# Reviewing a minibinder against a DksA/TraR C4-type zinc finger protein

The starting design is an 87-residue helical minibinder modelled against a DksA/TraR C4-type zinc finger domain-containing protein from the Parcubacteria group.

Target sequence: MGEIKMTKEEIKKYKGVLEQEKARLEKEVAEHEKLVDFGVDIDGADEEADEAEEMGNQMAISHDLRKRLTEIEGAFDRMKNGTYGKCVRCGGEISKEVLEIVPESELCAKCKKAG

Starting design: SEEYEKILERMLYARLNKLLALARMYARQFLDNSDEERREFLKGLIREAYDAMRDRVEESAVESEEMERFKREGEKMKEFLKWAKNQ

Here is the predicted structure of the unmutated complex.
Amino acid sequence: MGEIKMTKEEIKKYKGVLEQEKARLEKEVAEHEKLVDFGVDIDGADEEADEAEEMGNQMAISHDLRKRLTEIEGAFDRMKNGTYGKCVRCGGEISKEVLEIVPESELCAKCKKAG
Amino acid sequence: SEEYEKILERMLYARLNKLLALARMYARQFLDNSDEERREFLKGLIREAYDAMRDRVEESAVESEEMERFKREGEKMKEFLKWAKNQ
């Protein structure tokens, strides 16, 4: 029971990581939106399939970036509420391996896999 | 020239950032997917991105906080892949 609880030092570590990642993601979103808003002046220069593929890639990256930003804010809230590191679905501990890659995760690996 | 070297350094960081973003995206997809064939494919993509990052870091003589960050992020990917073998 108590052996699962994160320490204040671990929470402070992940808070710092999330703050740095938020700042980096905000810069990436701004750069990405600048490219999209500026538009690619490829008015019929190449094949339509190439333009559609590039747009699909940009939209996928943009969607992932914005989703991560939203999840990071949720992680900050859970740190304030004292529930960071606990799976919101099953209540179990979120493993270190997941948190090291996805520190904003609200689900443990088992619940993420189950959908 | 010194200006040329600065351009190469910025290109290196841009490439490493892209590889890291891809690896993280694939890792998120791996965690959210129940299909074993897709999970194995995603692990391959993560490993490929990690290998590409590692190779570029090891080939570079650049010493900076950004390179130290890429080394740390690479280690996280290596540990994730090791853990993912049992998932």

Binder residues Ala27, Arg28 and Leu31 in helix 1, with Phe80 and Trp83 in helix 3, cover a nonpolar target patch formed by Val98, Ile101, Val102 and Ala109. Around it, the binder's Arg28, Asp32 and Glu36 form salt bridges with the target's Glu104, Lys112 and Lys113, respectively.

All structures and effects described here come from computation, not from experiment. Each variant carries one binder substitution and is compared with the template, the best design up to that point.

## D32N

D32N, in helix 1, is predicted to be neutral. Asp32 pairs with target Lys112, whereas the uncharged asparagine only grazes it. The salt bridge may be worth little, although new contacts elsewhere, including binder Leu22 with target Ile61, could mask its loss. The starting design remains the template.

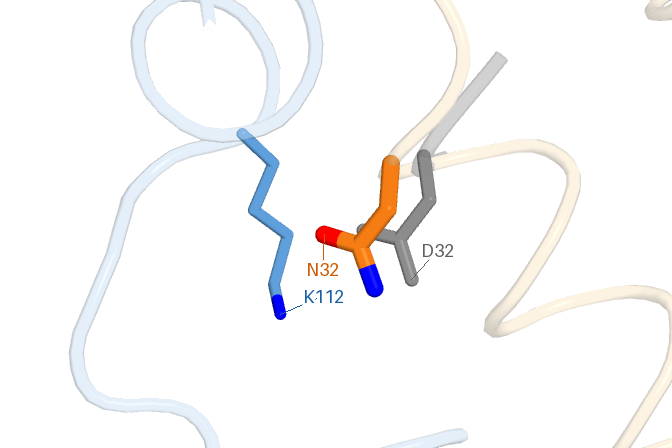
D32N beside target Lys112, with the old side chain in gray, the new one in orange and target residues in blue. In every panel, a dashed line is a polar contact in that particular model; some don't hold up in repeat predictions, and the text doesn't count them.

## S34E

The loop substitution S34E is predicted to impair binding. Ser34 has only a glancing contact with target Lys113, while glutamate lies against it without forming a salt bridge. Binder Lys18 and Leu22 also gain contacts, so the interactions do not explain the decline. Serine stays.

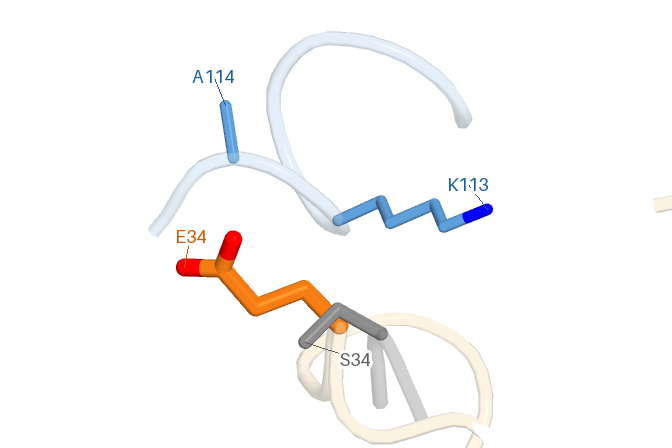
S34E with target Lys113 and Ala114.

## R69Y

R69Y, in helix 3, is predicted to boost binding greatly. Arg69 has no stable partner, but tyrosine rests against target Gln20 and Arg24 and hydrogen-bonds to Glu21. Its ring probably suits the aliphatic stretches of these polar side chains, and the swap removes a positive charge near target Arg24.

Elsewhere, the binder's own Arg24 gains a salt bridge to target Glu21, and the Lys18 and Leu22 contacts appear again. This variant becomes the template.

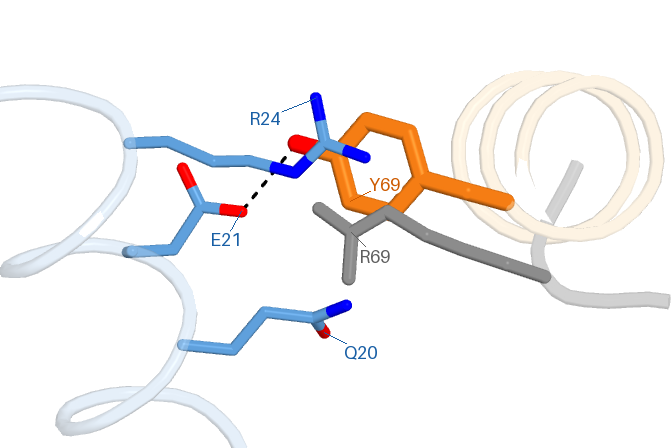
R69Y with target Gln20, Glu21 and Arg24.

## K6E

Reversing a charge early in helix 1 with K6E leaves predicted binding about the same. Neither lysine nor glutamate makes a lasting contact with the target, which likely explains the indifference. The template keeps Lys6.

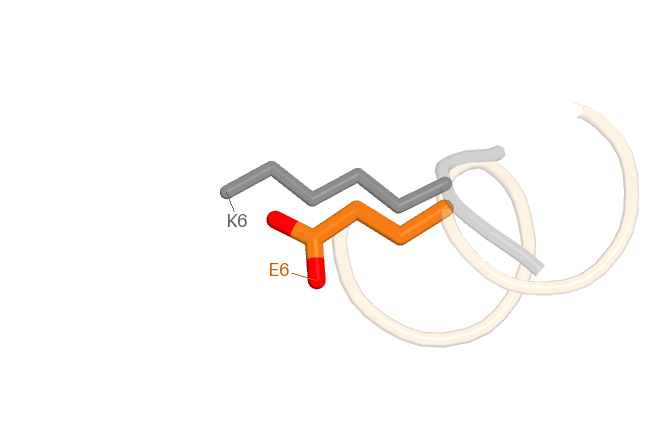
K6E, with no target residue near enough to draw.

## A21I

A21I, in helix 1, gives a better predicted binder. Alanine reaches only target Ile61, while isoleucine also meets Leu65 and Glu28. The larger branched side chain appears to fill spare room between target helices and bury more nonpolar surface. The template now carries both R69Y and A21I.

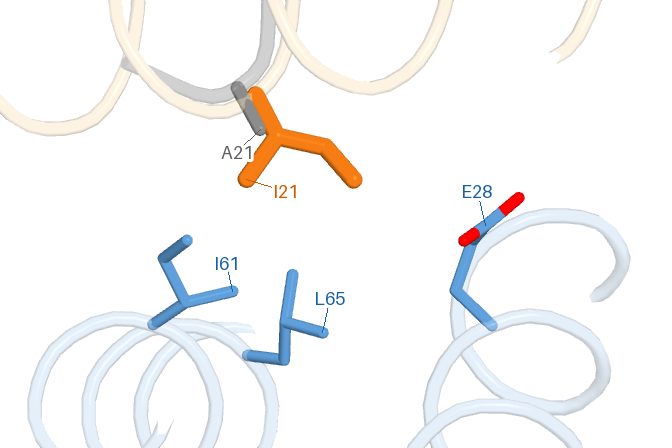
A21I among target Glu28, Ile61 and Leu65.

## D32N on the updated template

With Tyr69 and Ile21 in place, D32N is predicted to be neutral. The salt bridge to target Lys112 again fades to a light touch. Binder Leu31 also loses target Val98, and binder Lys76 loses target Glu100, without evident cost. Asp32 is retained.

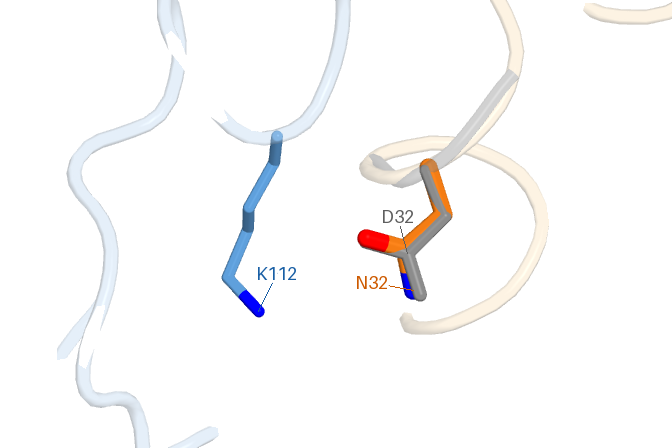
D32N on the updated template, beside target Lys112.

## K18R

K18R, in helix 1, has no appreciable effect on predicted binding. In this template, lysine merely brushes target Glu54, Gln58 and Ile61. Arginine forms salt bridges with Asp43 and Glu54 and leans on Ile61. The new pairs may only repay the cost of desolvating and ordering a flexible side chain, and the substitution is not kept.

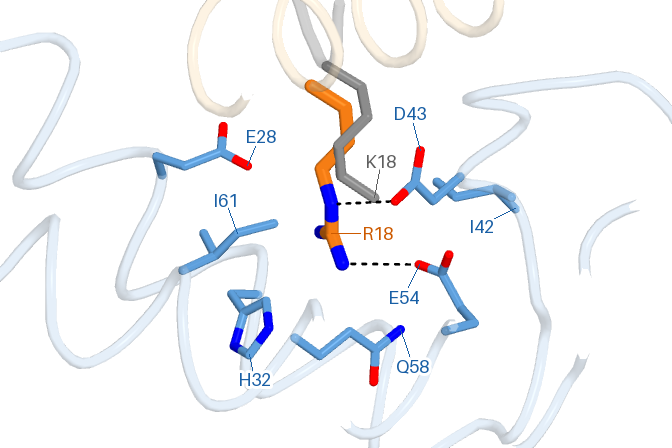
K18R with nearby target residues, including Asp43, Glu54 and Ile61.

## R28D

R28D, in helix 1, is predicted to be deleterious. In the template, Arg28 bridges to target Asp64, Glu71 and Glu104 and lies along Arg68, despite the like charges of Arg68 and Lys67. Aspartate trades this network for salt bridges with target Lys67 and Lys112. The hydrogen bond from binder Asn17 to target Arg24 also disappears, as does the Lys76 contact.

This mixed-charge site seems better served by a long cation that reaches its acidic groups than by a short anion. Arg28 stays.

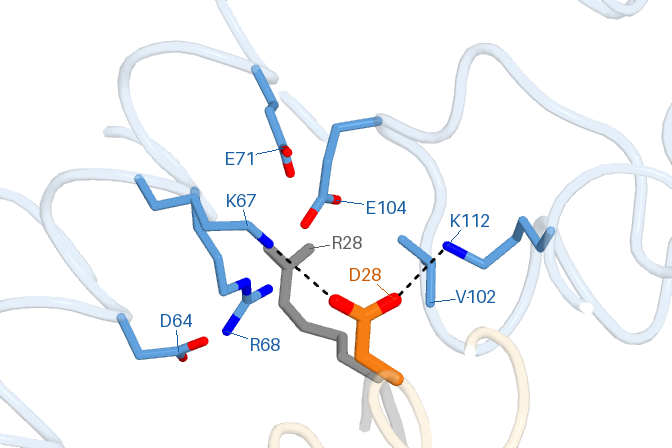
R28D amid target residues including Asp64, Lys67, Arg68, Glu71, Glu104 and Lys112.

## K6E on the updated template

K6E, now in the presence of Ile21, is predicted to be neutral. Both side chains again stay clear of the target, and the template is unchanged.

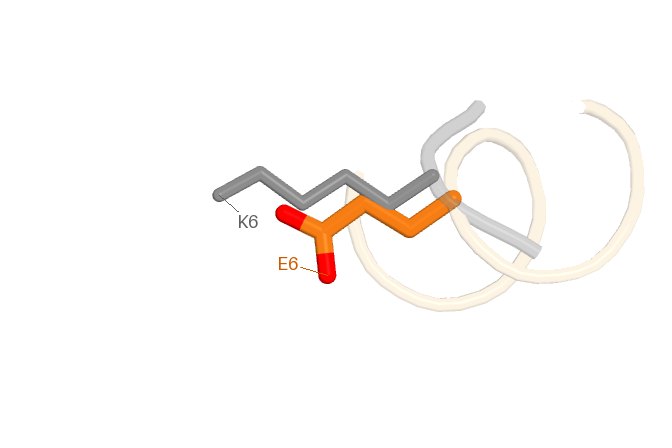
K6E on the updated template, with no target residue in drawing range.

## D32Y

Placing an aromatic ring in helix 1 with D32Y neither improves nor impairs predicted binding. Tyrosine replaces the salt bridge to target Lys112 with a hydrogen bond and side-chain packing against the same residue. As with asparagine, a negative charge seems unnecessary here. The template keeps aspartate.

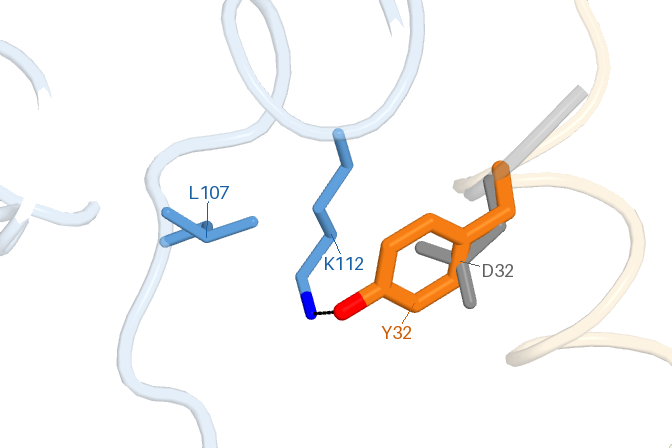
D32Y near target Leu107 and Lys112.

## L31G

L31G, in helix 1, is predicted to diminish binding severely. Leu31 nestles against target Val98 and Lys112, and its backbone hydrogen-bonds to that of Lys113. With glycine, no reliable binding arrangement emerges, so there are no new contacts to interpret. Removing the side chain plausibly leaves a nonpolar gap and loosens the helix. Leucine is kept.

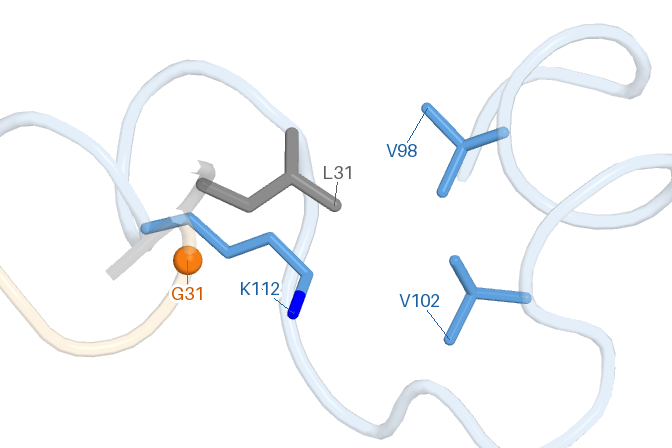
L31G with target Val98, Val102 and Lys112.

## L31Y

L31Y, at the same position, makes a far poorer predicted binder. The complex again cannot be modelled with confidence. Tyrosine may be too long and rigid for the space leucine occupies between target Val98 and Lys112. Taken with glycine, this suggests a site that needs a close steric fit, and Leu31 remains.

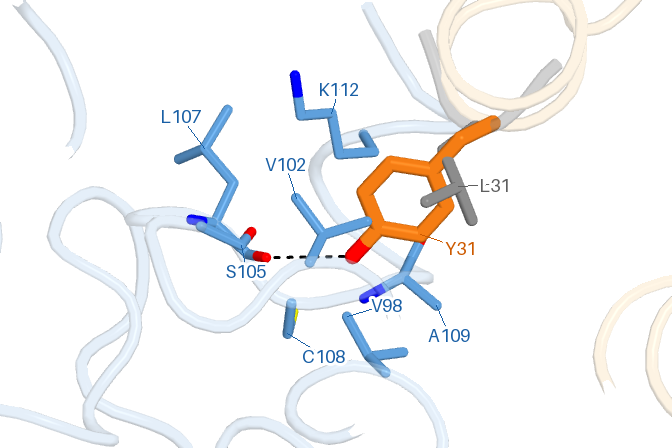
L31Y among target residues including Val98, Val102, Ala109 and Lys112.

## F80I

F80I, in helix 3, is predicted to be strongly deleterious. Isoleucine, like phenylalanine, contacts target Ile101, which binder Leu31 and Trp83 now touch as well. However, the salt bridges from binder Arg28 to target Glu104 and from binder Glu36 to target Lys113 vanish, along with the Leu31 backbone hydrogen bond. The smaller side chain may let the binder settle differently, pulling these polar pairs apart. The template keeps Phe80.

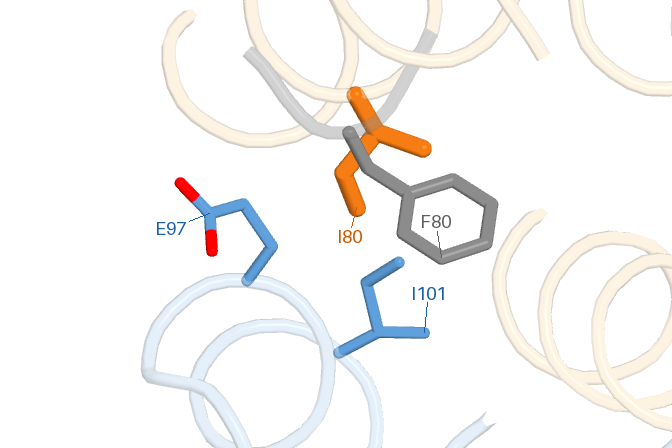
F80I beside target Glu97 and Ile101.

## D32S

D32S, in helix 1, is essentially neutral for predicted binding. Serine gives up the salt bridge and scarcely reaches target Lys112. Meanwhile, binder Arg28 gains contact with target Val102 and moves away from both Glu71 and the like-charged Lys67. Position 32 appears to tolerate varied side chains, and the template stands.

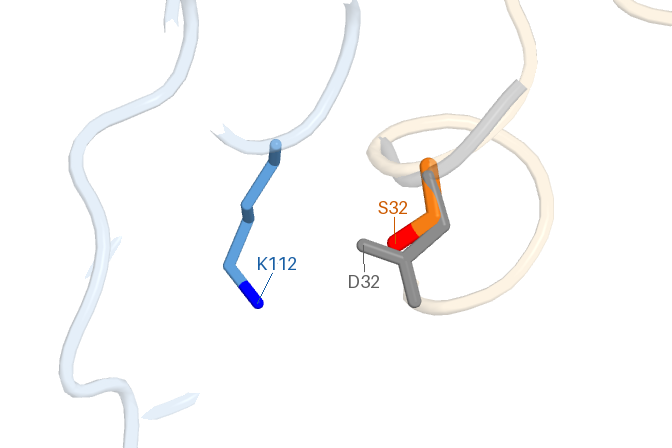
D32S beside target Lys112.

## F80W

Enlarging the helix 3 ring with F80W is predicted to impair binding sharply. Tryptophan keeps the contact with target Ile101, presses against Glu97 and hydrogen-bonds to its backbone. Farther away, binder Asn17, Ile21 and Arg28 lose their contacts with target Arg24, Glu28 and Asp64, respectively.

Since both a smaller and a larger residue disrupt distant contacts, phenylalanine probably sets how the whole binder sits. It is retained.

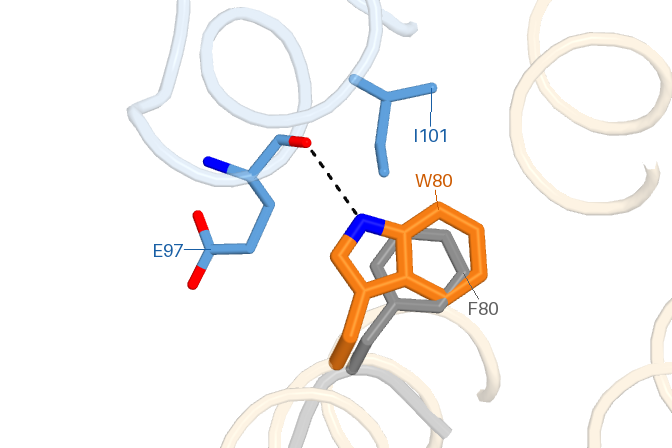
F80W with target Glu97 and Ile101, the old binder superimposed on the new pose.

## L22R

L22R, in helix 1, is predicted to be neutral. Both leucine and arginine lie against target Ile61, and arginine adds no salt bridge. Its aliphatic stem presumably stands in for leucine. The substitution is not carried forward.

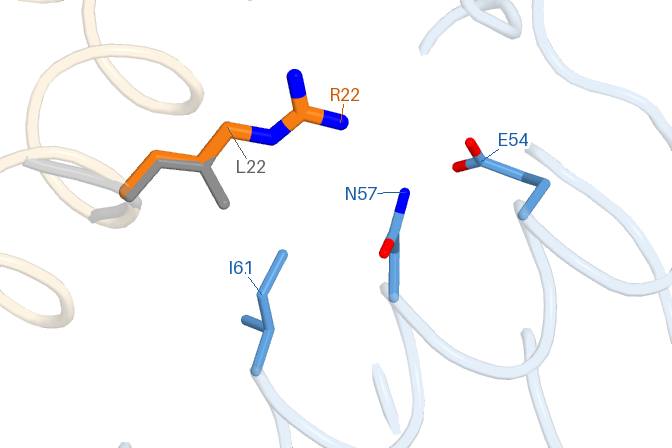
L22R near target Glu54, Asn57 and Ile61.

## The final design

The best design combines R69Y and A21I. It is a far better predicted binder than the start, with a confidently modelled interface.

Final sequence: SEEYEKILERMLYARLNKLLILARMYARQFLDNSDEERREFLKGLIREAYDAMRDRVEESAVESEEMEYFKREGEKMKEFLKWAKNQ

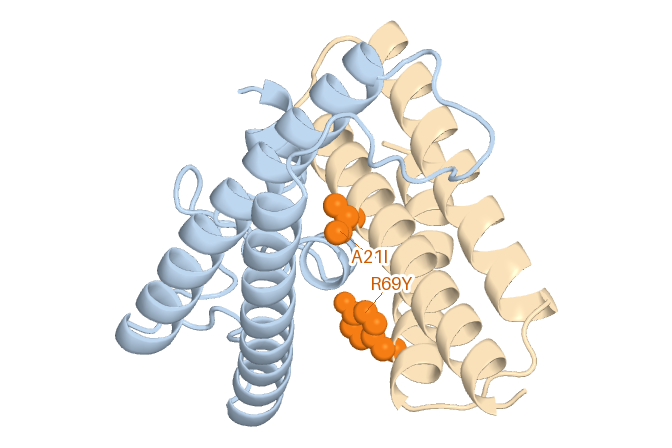
The final complex, with the target in pale blue, the binder in pale orange and the substituted side chains as orange spheres.

## What the target wants

The predictions favor closely fitted hydrophobic side chains on the target's Val98 and Ile101 patch: leucine at binder position 31 and phenylalanine at 80. Avoid shrinking or enlarging either, since every replacement tried carries a large predicted penalty. Binder Trp83 covers the same patch but is untested.

Along the target's helices, the predictions favor tyrosine at binder position 69, against Gln20, Glu21 and Arg24, and isoleucine at binder position 21, against Ile61 and Leu65. Both gains come from reaching surface that the original residue leaves uncovered.

Charge appears to matter selectively. The models prefer arginine to aspartate at binder position 28, facing target Asp64, Glu71 and Glu104, and they disfavor glutamate at loop position 34. Binder positions 6, 18, 22 and 32 tolerate the substitutions tried, and an extra salt bridge alone is no assurance of better predicted binding.